# Shaping an antibody Fv against a nucleoside-triphosphatase

A surface built largely of loops poses a chemical problem: its glycines expose backbone and offer no side chain to grip, while neighbouring charged groups are costly to strip of water. The site studied here, on the nucleoside-triphosphatase ENH03_00725 from the TACK group, was of this kind. Every structure and binding effect described was computed rather than measured.

Target sequence: MEQTKDNKRHVFLTGPPRIGKTTVILKVIGRLRLKGVKIGGMISREILEEGRRVGFKIIDLKANREGILAHVKQKSGPRVGKYRVCLKDLDEIGARAILEACREASLIVIDEVGPMELYSREFKKAVSEALDSGKIVLGTIHYRARTAFTNSIRGRGDVDLIEVTYENRDRLPERITREILERINEAGGG

Starting Fv: VH: DVKLQESGGGSVKLGGSLKLSCVVSGFTFSNFFMSWVRQTPEKRLELVAVIDNKGTKTYYPDNVKGRFTISRDNAENTLYLQMSSLKSEDTALYYCARQAGYLVIFAYWGQGTSVTVSS VL: DIQLTQSPASLAVSLGQRATISCRASQSNSESVSKNIHWYQHKPGQPPKLLIKYVSQLQSGVPARFSGSGSGTDFTLNIHPVEEEDTATYYCQHSRRYPATFGGGTKLEIK

The predicted pose of the binder on its target:
Amino acid sequence: MEQTKDNKRHVFLTGPPRIGKTTVILKVIGRLRLKGVKIGGMISREILEEGRRVGFKIIDLKANREGILAHVKQKSGPRVGKYRVCLKDLDEIGARAILEACREASLIVIDEVGPMELYSREFKKAVSEALDSGKIVLGTIHYRARTAFTNSIRGRGDVDLIEVTYENRDRLPERITREILERINEAGGG
Amino acid sequence: DVKLQESGGGSVKLGGSLKLSCVVSGFTFSNFFMSWVRQTPEKRLELVAVIDNKGTKTYYPDNVKGRFTISRDNAENTLYLQMSSLKSEDTALYYCARQAGYLVIFAYWGQGTSVTVSS
Amino acid sequence: DIQLTQSPASLAVSLGQRATISCRASQSNSESVSKNIHWYQHKPGQPPKLLIKYVSQLQSGVPARFSGSGSGTDFTLNIHPVEEEDTATYYCQHSRRYPATFGGGTKLEIK
Repeated sequence: MEQTKDNKRHVFLTGPPRIGKTTVILKVIGRLRLKGVKIGGMISREILEEGRRVGFKIIDLKANREGILAHVKQKSGPRVGKYRVCLKDLDEIGARAILEACREASLIVIDEVGPMELYSREFKKAVSEALDSGKIVLGTIHYRARTAFTNSIRGRGDVDLIEVTYENRDRLPERITREILERINEAGGG
Repeated sequence: DVKLQESGGGSVKLGGSLKLSCVVSGFTFSNFFMSWVRQTPEKRLELVAVIDNKGTKTYYPDNVKGRFTISRDNAENTLYLQMSSLKSEDTALYYCARQAGYLVIFAYWGQGTSVTVSS
Repeated sequence: DIQLTQSPASLAVSLGQRATISCRASQSNSESVSKNIHWYQHKPGQPPKLLIKYVSQLQSGVPARFSGSGSGTDFTLNIHPVEEEDTATYYCQHSRRYPATFGGGTKLEIK
């Protein structure tokens, strides 16, 4: 068994809003699925009504179940800007998808570790278990979030933290796909 | 609750053999790398062996390589250490530990099983 | 191999005072152990307990009187205020590459 020169296992993308972090993630997922990699976890997507963002949804990547991460019409839960977080859906769909991926997937996707998600204790537990498993996490971390939890992820010796920029975003899907395939093969897969 | 329980320690003559076991519960065993770590009579801690989550890749430091074999049975939630050609310097308290993937960090340990190698 | 040298080998500290334990890493010219230093507490009759990972990150359930710091090749564990239950041997450990090695240990006694 060899350790790599940089000891990196997990890949986390960061960068300003709308730079294309989720697009990079989705392109990597597509390429890895064509290679037969079993992928689980969660992503988030904006919810638009009449062209305006009114919230965010959570998508379980294996089951394609959807729930509300946060919404302007949400009546209860922690507030982030004009949105309230739906902790029930975050726990039952998001955190559950991560934990199921720890058991069943070869790659665990977590998009995003950010201010909304950090209100959930169950989400944070699921992320920690995924990172400490023998499996690779491909995730995103909020550009500005500097909490004890996010700093612990950024400070892990096995996390490759990549800032997405206009200059690199078109090359990142191929690079990340190749690196993940190499790392999965080194661990004997999952 | 995560639990690790070692067994199989004892006294053995120089050049002898001994097999240690570690039964685990409270987590999905097949997701985690596992390690054996020993504490010598001089109170030094030493990594002894590492096995990946599927049992296909292993690591041994030079002082035990060729003499010790780590293995696992994921269906039985059990980790093993086969020790052969035992030397006096192998006298130690042997711990089973759960490893955080490729990071050699141990948040969960068993209670240890004692091995004494005598002439 | 990366060697970790702890100092002092032992110390006695009065209840309520500060204990400071040092760990120095050997390294080749091109490599750094930064971020990959961890600290364990070991009491007789118990398994080692992870206190601090990645230099300064407190493990869940560990009291805030434990703290870690350092960079380059020099790392420190601080215990303040020291309590009776802190009597133990403390080890630093690196996880940069195999073999991951431990420091020689520092025995802390309460006066």

HC and LC denote the antibody's heavy and light chains, each numbered sequentially.

## Step 1: HC K57→R, HC Y102→K and LC Y54→F

HC K57 and Y102 both hydrogen-bonded to the backbone of target E186. HC Y102 also bonded to target A187 and lay against R9, while LC Y54 covered target R156 and G157. With all three replaced, predicted affinity fell. LC F54 kept its packing, HC R57 shifted to target M1, and HC K102 formed a salt bridge with target E186, which apparently did not repay the lost ring and backbone bonds.

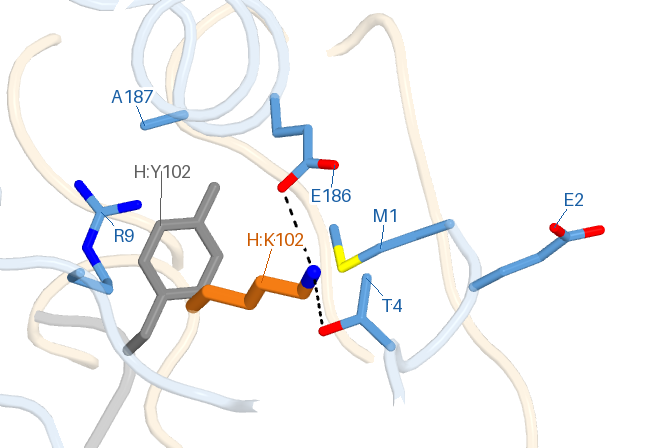
HC Y102→K near target R9, E186 and A187, with the old side chain gray, the new one orange and target residues blue. Dashes in these pictures mark polar contacts in a single prediction; some don't hold up in repeat predictions, and the text doesn't count them.

## Step 2: HC D52→I and LC E31→W

HC D52 grazed target M1 and A187, and LC E31 had no lasting contact. Exchanging these acids for hydrophobic residues was predicted to weaken binding. The variant could not be placed reliably, and the sparse original contacts did not explain the loss.

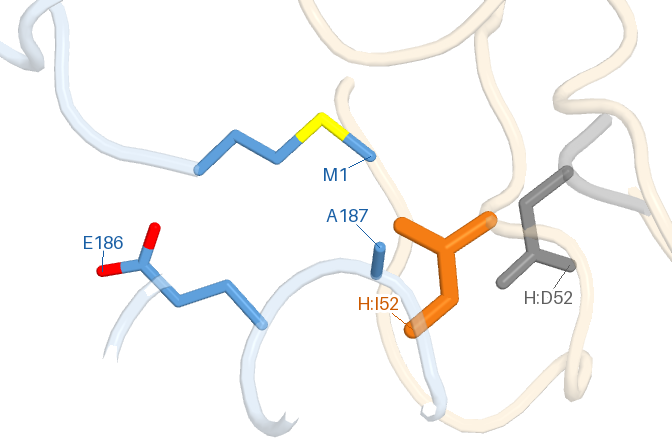
HC D52→I with target M1, E186 and A187.

## Step 3: HC I51→V, HC Y59→F and LC Y98→E

HC I51 and Y59 brushed target M1, while LC Y98 rested on target M1 and Q3. The modelled interface deteriorated sharply, leaving no dependable pose. A carboxylate beside the target's nonpolar methionine may have been unfavourable.

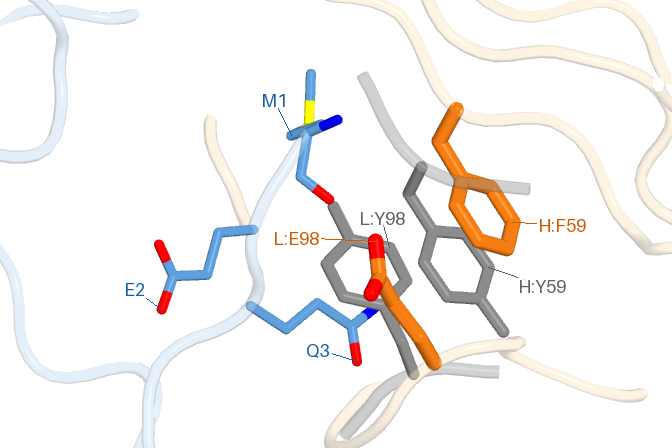
LC Y98→E and HC Y59→F beside target M1, E2 and Q3.

## Step 4: HC T56→S, LC Q57→D and LC R96→Q

HC T56 made no steady contact, LC Q57 touched target S152, and LC R96 hydrogen-bonded to the backbone of target K5. Predicted binding was much weaker, and the pose became uncertain. Shortening the two LC side chains may have put their partners out of reach.

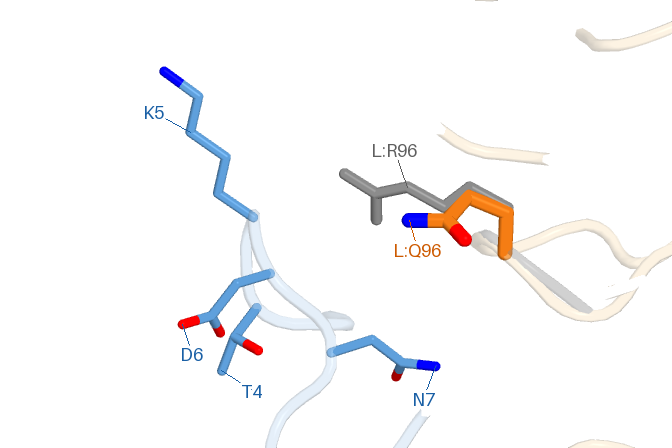
LC R96→Q, overlaid on the earlier pose, near target K5 and N7.

## Step 5: HC F33→Y and LC N36→F

HC F33 lay against target M1 and G134, whereas LC N36 only skimmed target N7 and G157. Predicted affinity rose substantially, and both changes entered the working design. HC Y33 kept the old contacts, and LC F36 now packed against target N7 and G157. Glycine lets a flat ring approach the backbone closely, a plausible source of the gain, although neither change was tested alone.

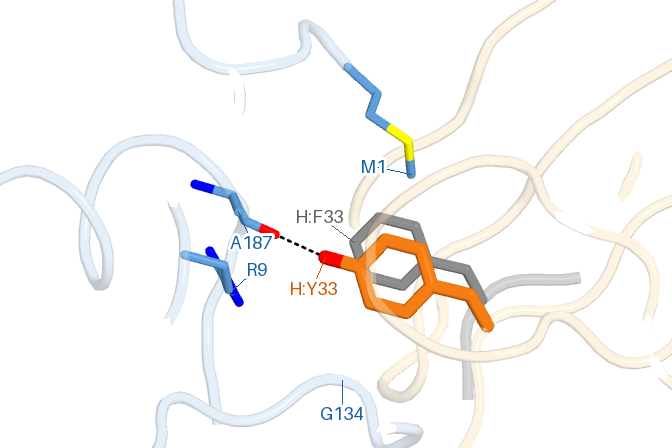
HC F33→Y with target M1, R9, G134 and A187.

## Step 6: HC F32→Y, HC L103→G and LC Y98→L

HC F32 contacted target D132 and S133, HC L103 met target N7 and D158, and LC Y98 spanned target M1 to Q3. The modelled interaction got far weaker, with no trustworthy arrangement. Glycine at HC 103 may have both removed packing and loosened CDR-H3.

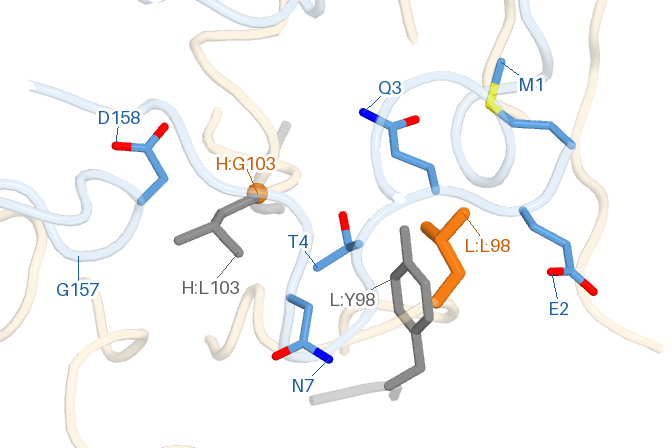
LC Y98→L and HC L103→G near target M1, Q3, N7 and D158.

## Step 7: HC K54→D and LC Y98→L

HC K54 touched target G190, and LC Y98 covered target M1 to Q3. Predicted affinity was essentially unchanged, so the working design stood. HC D54 found no stable partner and LC L98 retained only target Q3. The LC 98 ring thus seemed dispensable, pointing to the HC changes as the likelier trouble in step 6.

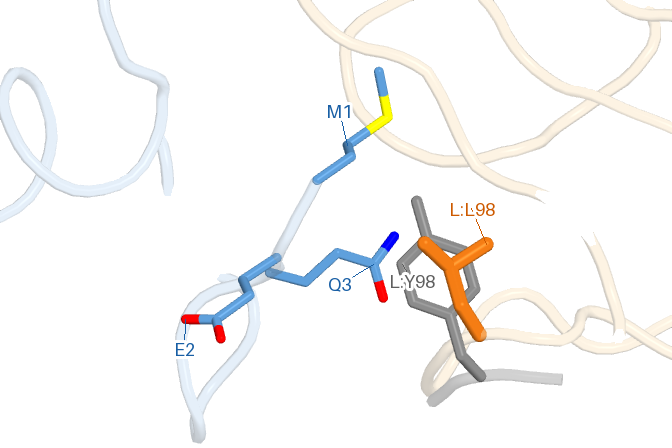
LC Y98→L beside target M1, E2 and Q3.

## Step 8: HC V50→L and LC F36→S

HC V50 sat against target M1, and LC F36 against target N7 and G157. The pair was predicted to weaken binding greatly. HC L50 lost the methionine, and LC S36 scarcely reached target N7. As in step 5, a large ring seemed to suit LC 36, though the HC change may have contributed.

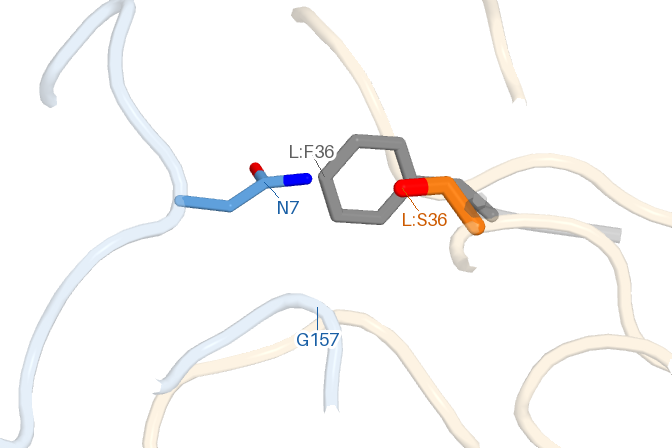
LC F36→S with target N7 and G157.

## Step 9: HC A100→K and LC R96→S

HC A100 lay at the edge of contact with target D132 and R156, and the backbone of LC R96 bonded to target N7. Predicted affinity fell steeply, and no convincing complex emerged. Lysine might have paired with target D132, but perhaps lacked room or was repelled by R156.

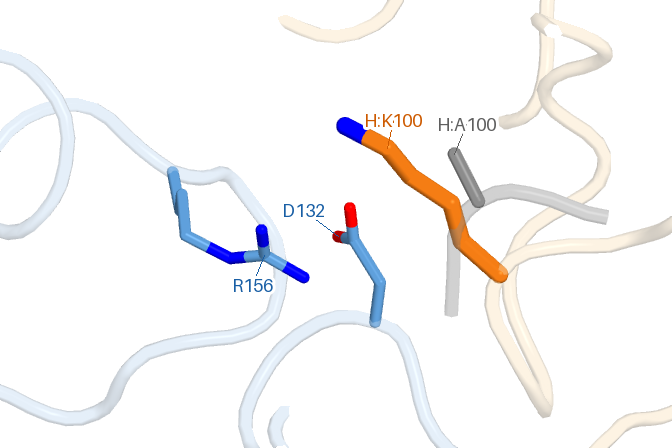
HC A100→K, overlaid on the earlier pose, with target D132 and R156.

## Step 10: HC Y102→F, HC F106→L and LC Y98→L

HC Y102 bonded to the backbone of target E2 and T4 and touched Q3 and R9. HC F106 had no persistent contact, and LC Y98 still covered target M1 to Q3. The modelled interface improved, and all three changes were carried forward. HC F102 settled among target R9, G134, K135 and A187, HC L106 stayed clear, and LC L98 touched target M1. Losing the hydroxyl probably let the HC 102 ring nestle against backbone and aliphatic carbons, though this change was not isolated.

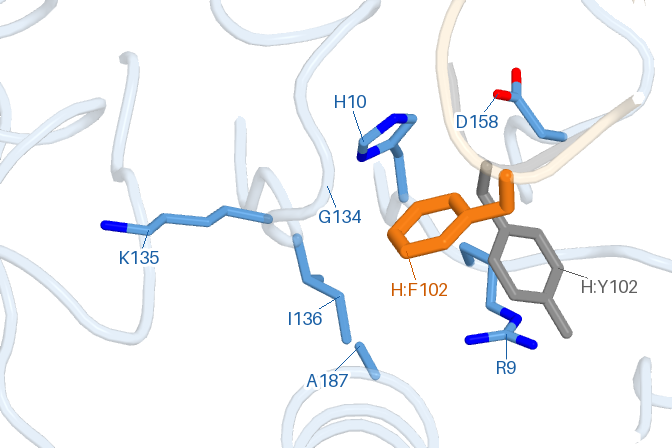
HC Y102→F among target R9, H10, G134, K135, I136 and A187.

## Step 11: HC A100→S, LC Y54→F and LC R97→N

HC A100 now packed against target D132, LC Y54 covered target R156 and G157, and LC R97 grazed target Q3 and N7. Predicted binding was markedly weaker. The LC replacements kept similar contacts, but HC S100 drew back from target D132 and HC F102 lost target A187. These modest shifts did not fully explain so large a decline.

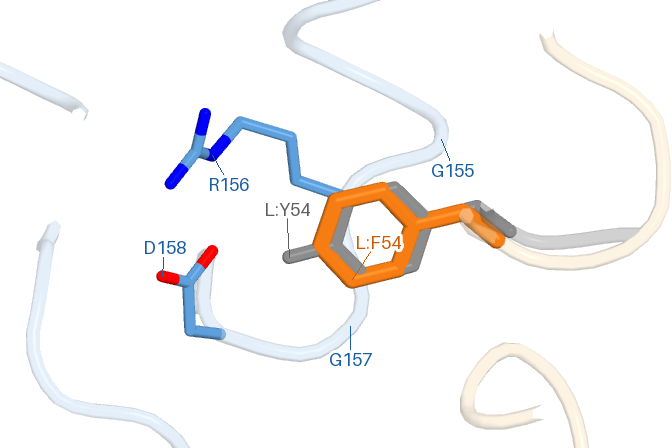
LC Y54→F beside target R156, G157 and D158.

## Step 12: HC T56→K and HC F102→L

HC T56 brushed target G188, while HC F102 lay among target R9, G134, K135 and A187. The modelled interaction got weaker. HC K56 remained peripheral, and HC L102 reached target K8, H10 and I136 but left K135 and A187. HC L103 and LC F36 both lost target N7, suggesting that the branched side chain seated the Fv less well than the ring had.

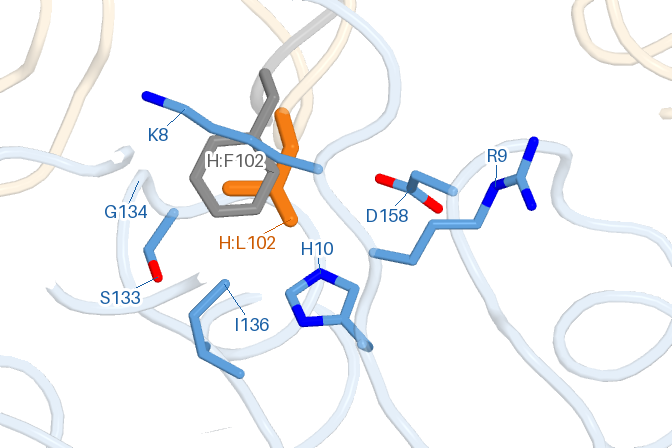
HC F102→L among target K8, R9, H10, G134 and I136.

## Step 13: HC D52→N, HC N53→R and HC K54→D

HC D52 lightly touched target M1 and A187, HC N53 contacted target G134, and HC K54 skimmed target G188. This set was predicted to strengthen binding and joined the working design. HC N52 bonded to the backbone of target E186, HC R53 to that of A187 and G188, and HC D54 to that of G189. Together, these bonds to the target's tail probably outweighed the repulsion between HC R53 and target K135.

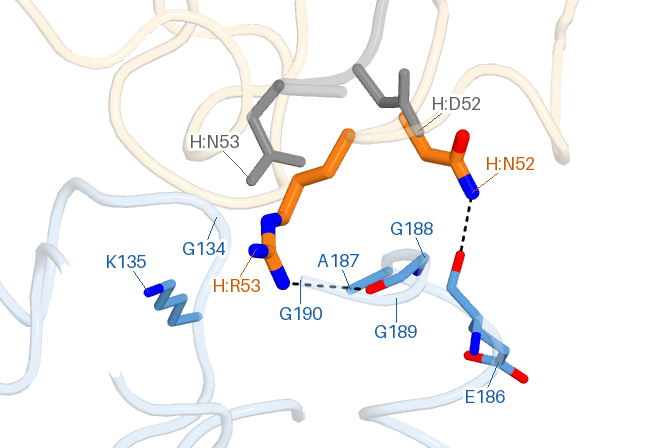
HC N53→R and D52→N with target K135 and E186 to G190.

## Step 14: HC G101→L, LC Y54→R and LC R97→E

HC G101 shared a backbone hydrogen bond with target D132. LC Y54 covered target R156 and G157 and bonded to D158, while LC R97 had no regular partner. The modelled interface deteriorated severely, and its geometry was unresolved. Leucine may have crowded the backbone bond, and LC R54 would have faced the like charge of target R156.

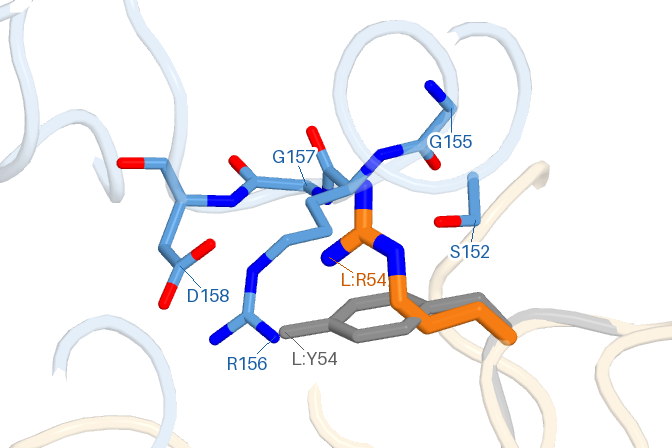
LC Y54→R, overlaid on the earlier pose, near target R156, G157 and D158.

## Step 15: HC K57→Y and HC L103→Y

HC K57 leaned on target E186, and HC L103 on target N7 and D158. Predicted affinity fell considerably, with no credible pose. Tyrosine may have been too bulky at HC 103, or the positive charge near target E186 may have been missed.

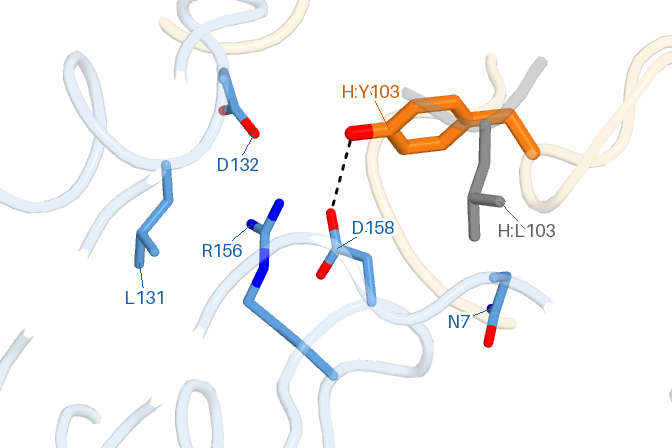
HC L103→Y near target N7, D132, R156 and D158.

## Step 16: HC Y33→M, HC A100→R and HC F102→W

HC Y33 touched target A187, HC A100 touched target D132, and HC F102 was surrounded by target R9, H10, G134 to I136 and A187. Predicted binding was far weaker, and the Fv's placement was doubtful. Enlarging both CDR-H3 residues may have overfilled a close-fitting region.

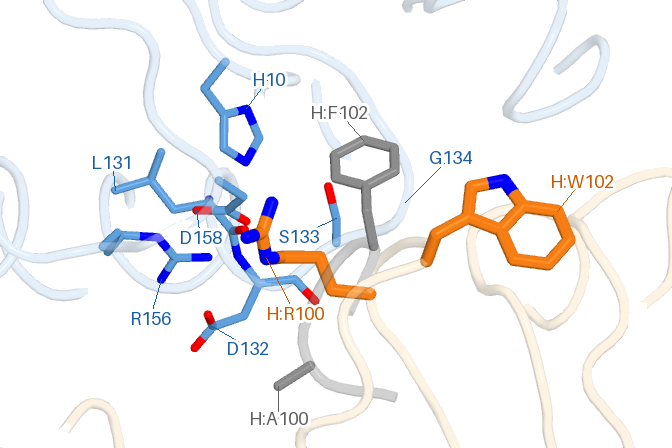
HC F102→W and A100→R, overlaid on the earlier pose, near target H10, D132, G134 and R156.

## The resulting design

The best design was that of step 13, with a confidently modelled interface and much stronger predicted binding than the start. It carried HC F33→Y, D52→N, N53→R, K54→D, Y102→F and F106→L, together with LC N36→F and Y98→L.

Final Fv: VH: DVKLQESGGGSVKLGGSLKLSCVVSGFTFSNFYMSWVRQTPEKRLELVAVINRDGTKTYYPDNVKGRFTISRDNAENTLYLQMSSLKSEDTALYYCARQAGFLVILAYWGQGTSVTVSS VL: DIQLTQSPASLAVSLGQRATISCRASQSNSESVSKFIHWYQHKPGQPPKLLIKYVSQLQSGVPARFSGSGSGTDFTLNIHPVEEEDTATYYCQHSRRLPATFGGGTKLEIK

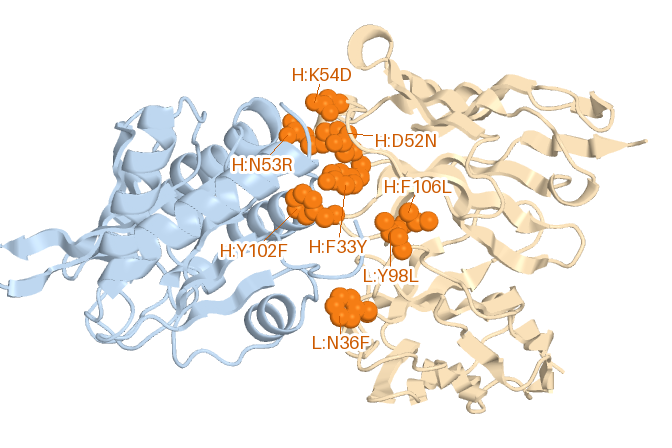
The final complex, with the target pale blue, the Fv pale orange and side chains that differ from the start as orange spheres.

## What the target asks of a binder

The predictions favoured rings against the target's glycine-bearing loops: phenylalanine at HC 102 by target G134, and phenylalanine at LC 36 and tyrosine at LC 54 by target G157. They also favoured tyrosine at HC 33 against target A187, and polar residues at HC 52 to 54 that could bond to the backbone of target E186 to G189. Small residues at HC 100 and 101 suited target D132, as leucine at HC 103 suited target N7 and D158.

Because changes were always combined, the cautions remained inferences. The predictions argued against bulk or added polarity at HC 100, against lysine, leucine or tryptophan at HC 102, and against shrinking LC 36 or replacing HC L103 or LC Y54. Overall, they favoured close packing and backbone hydrogen bonds over new charges placed opposite the target's acidic residues.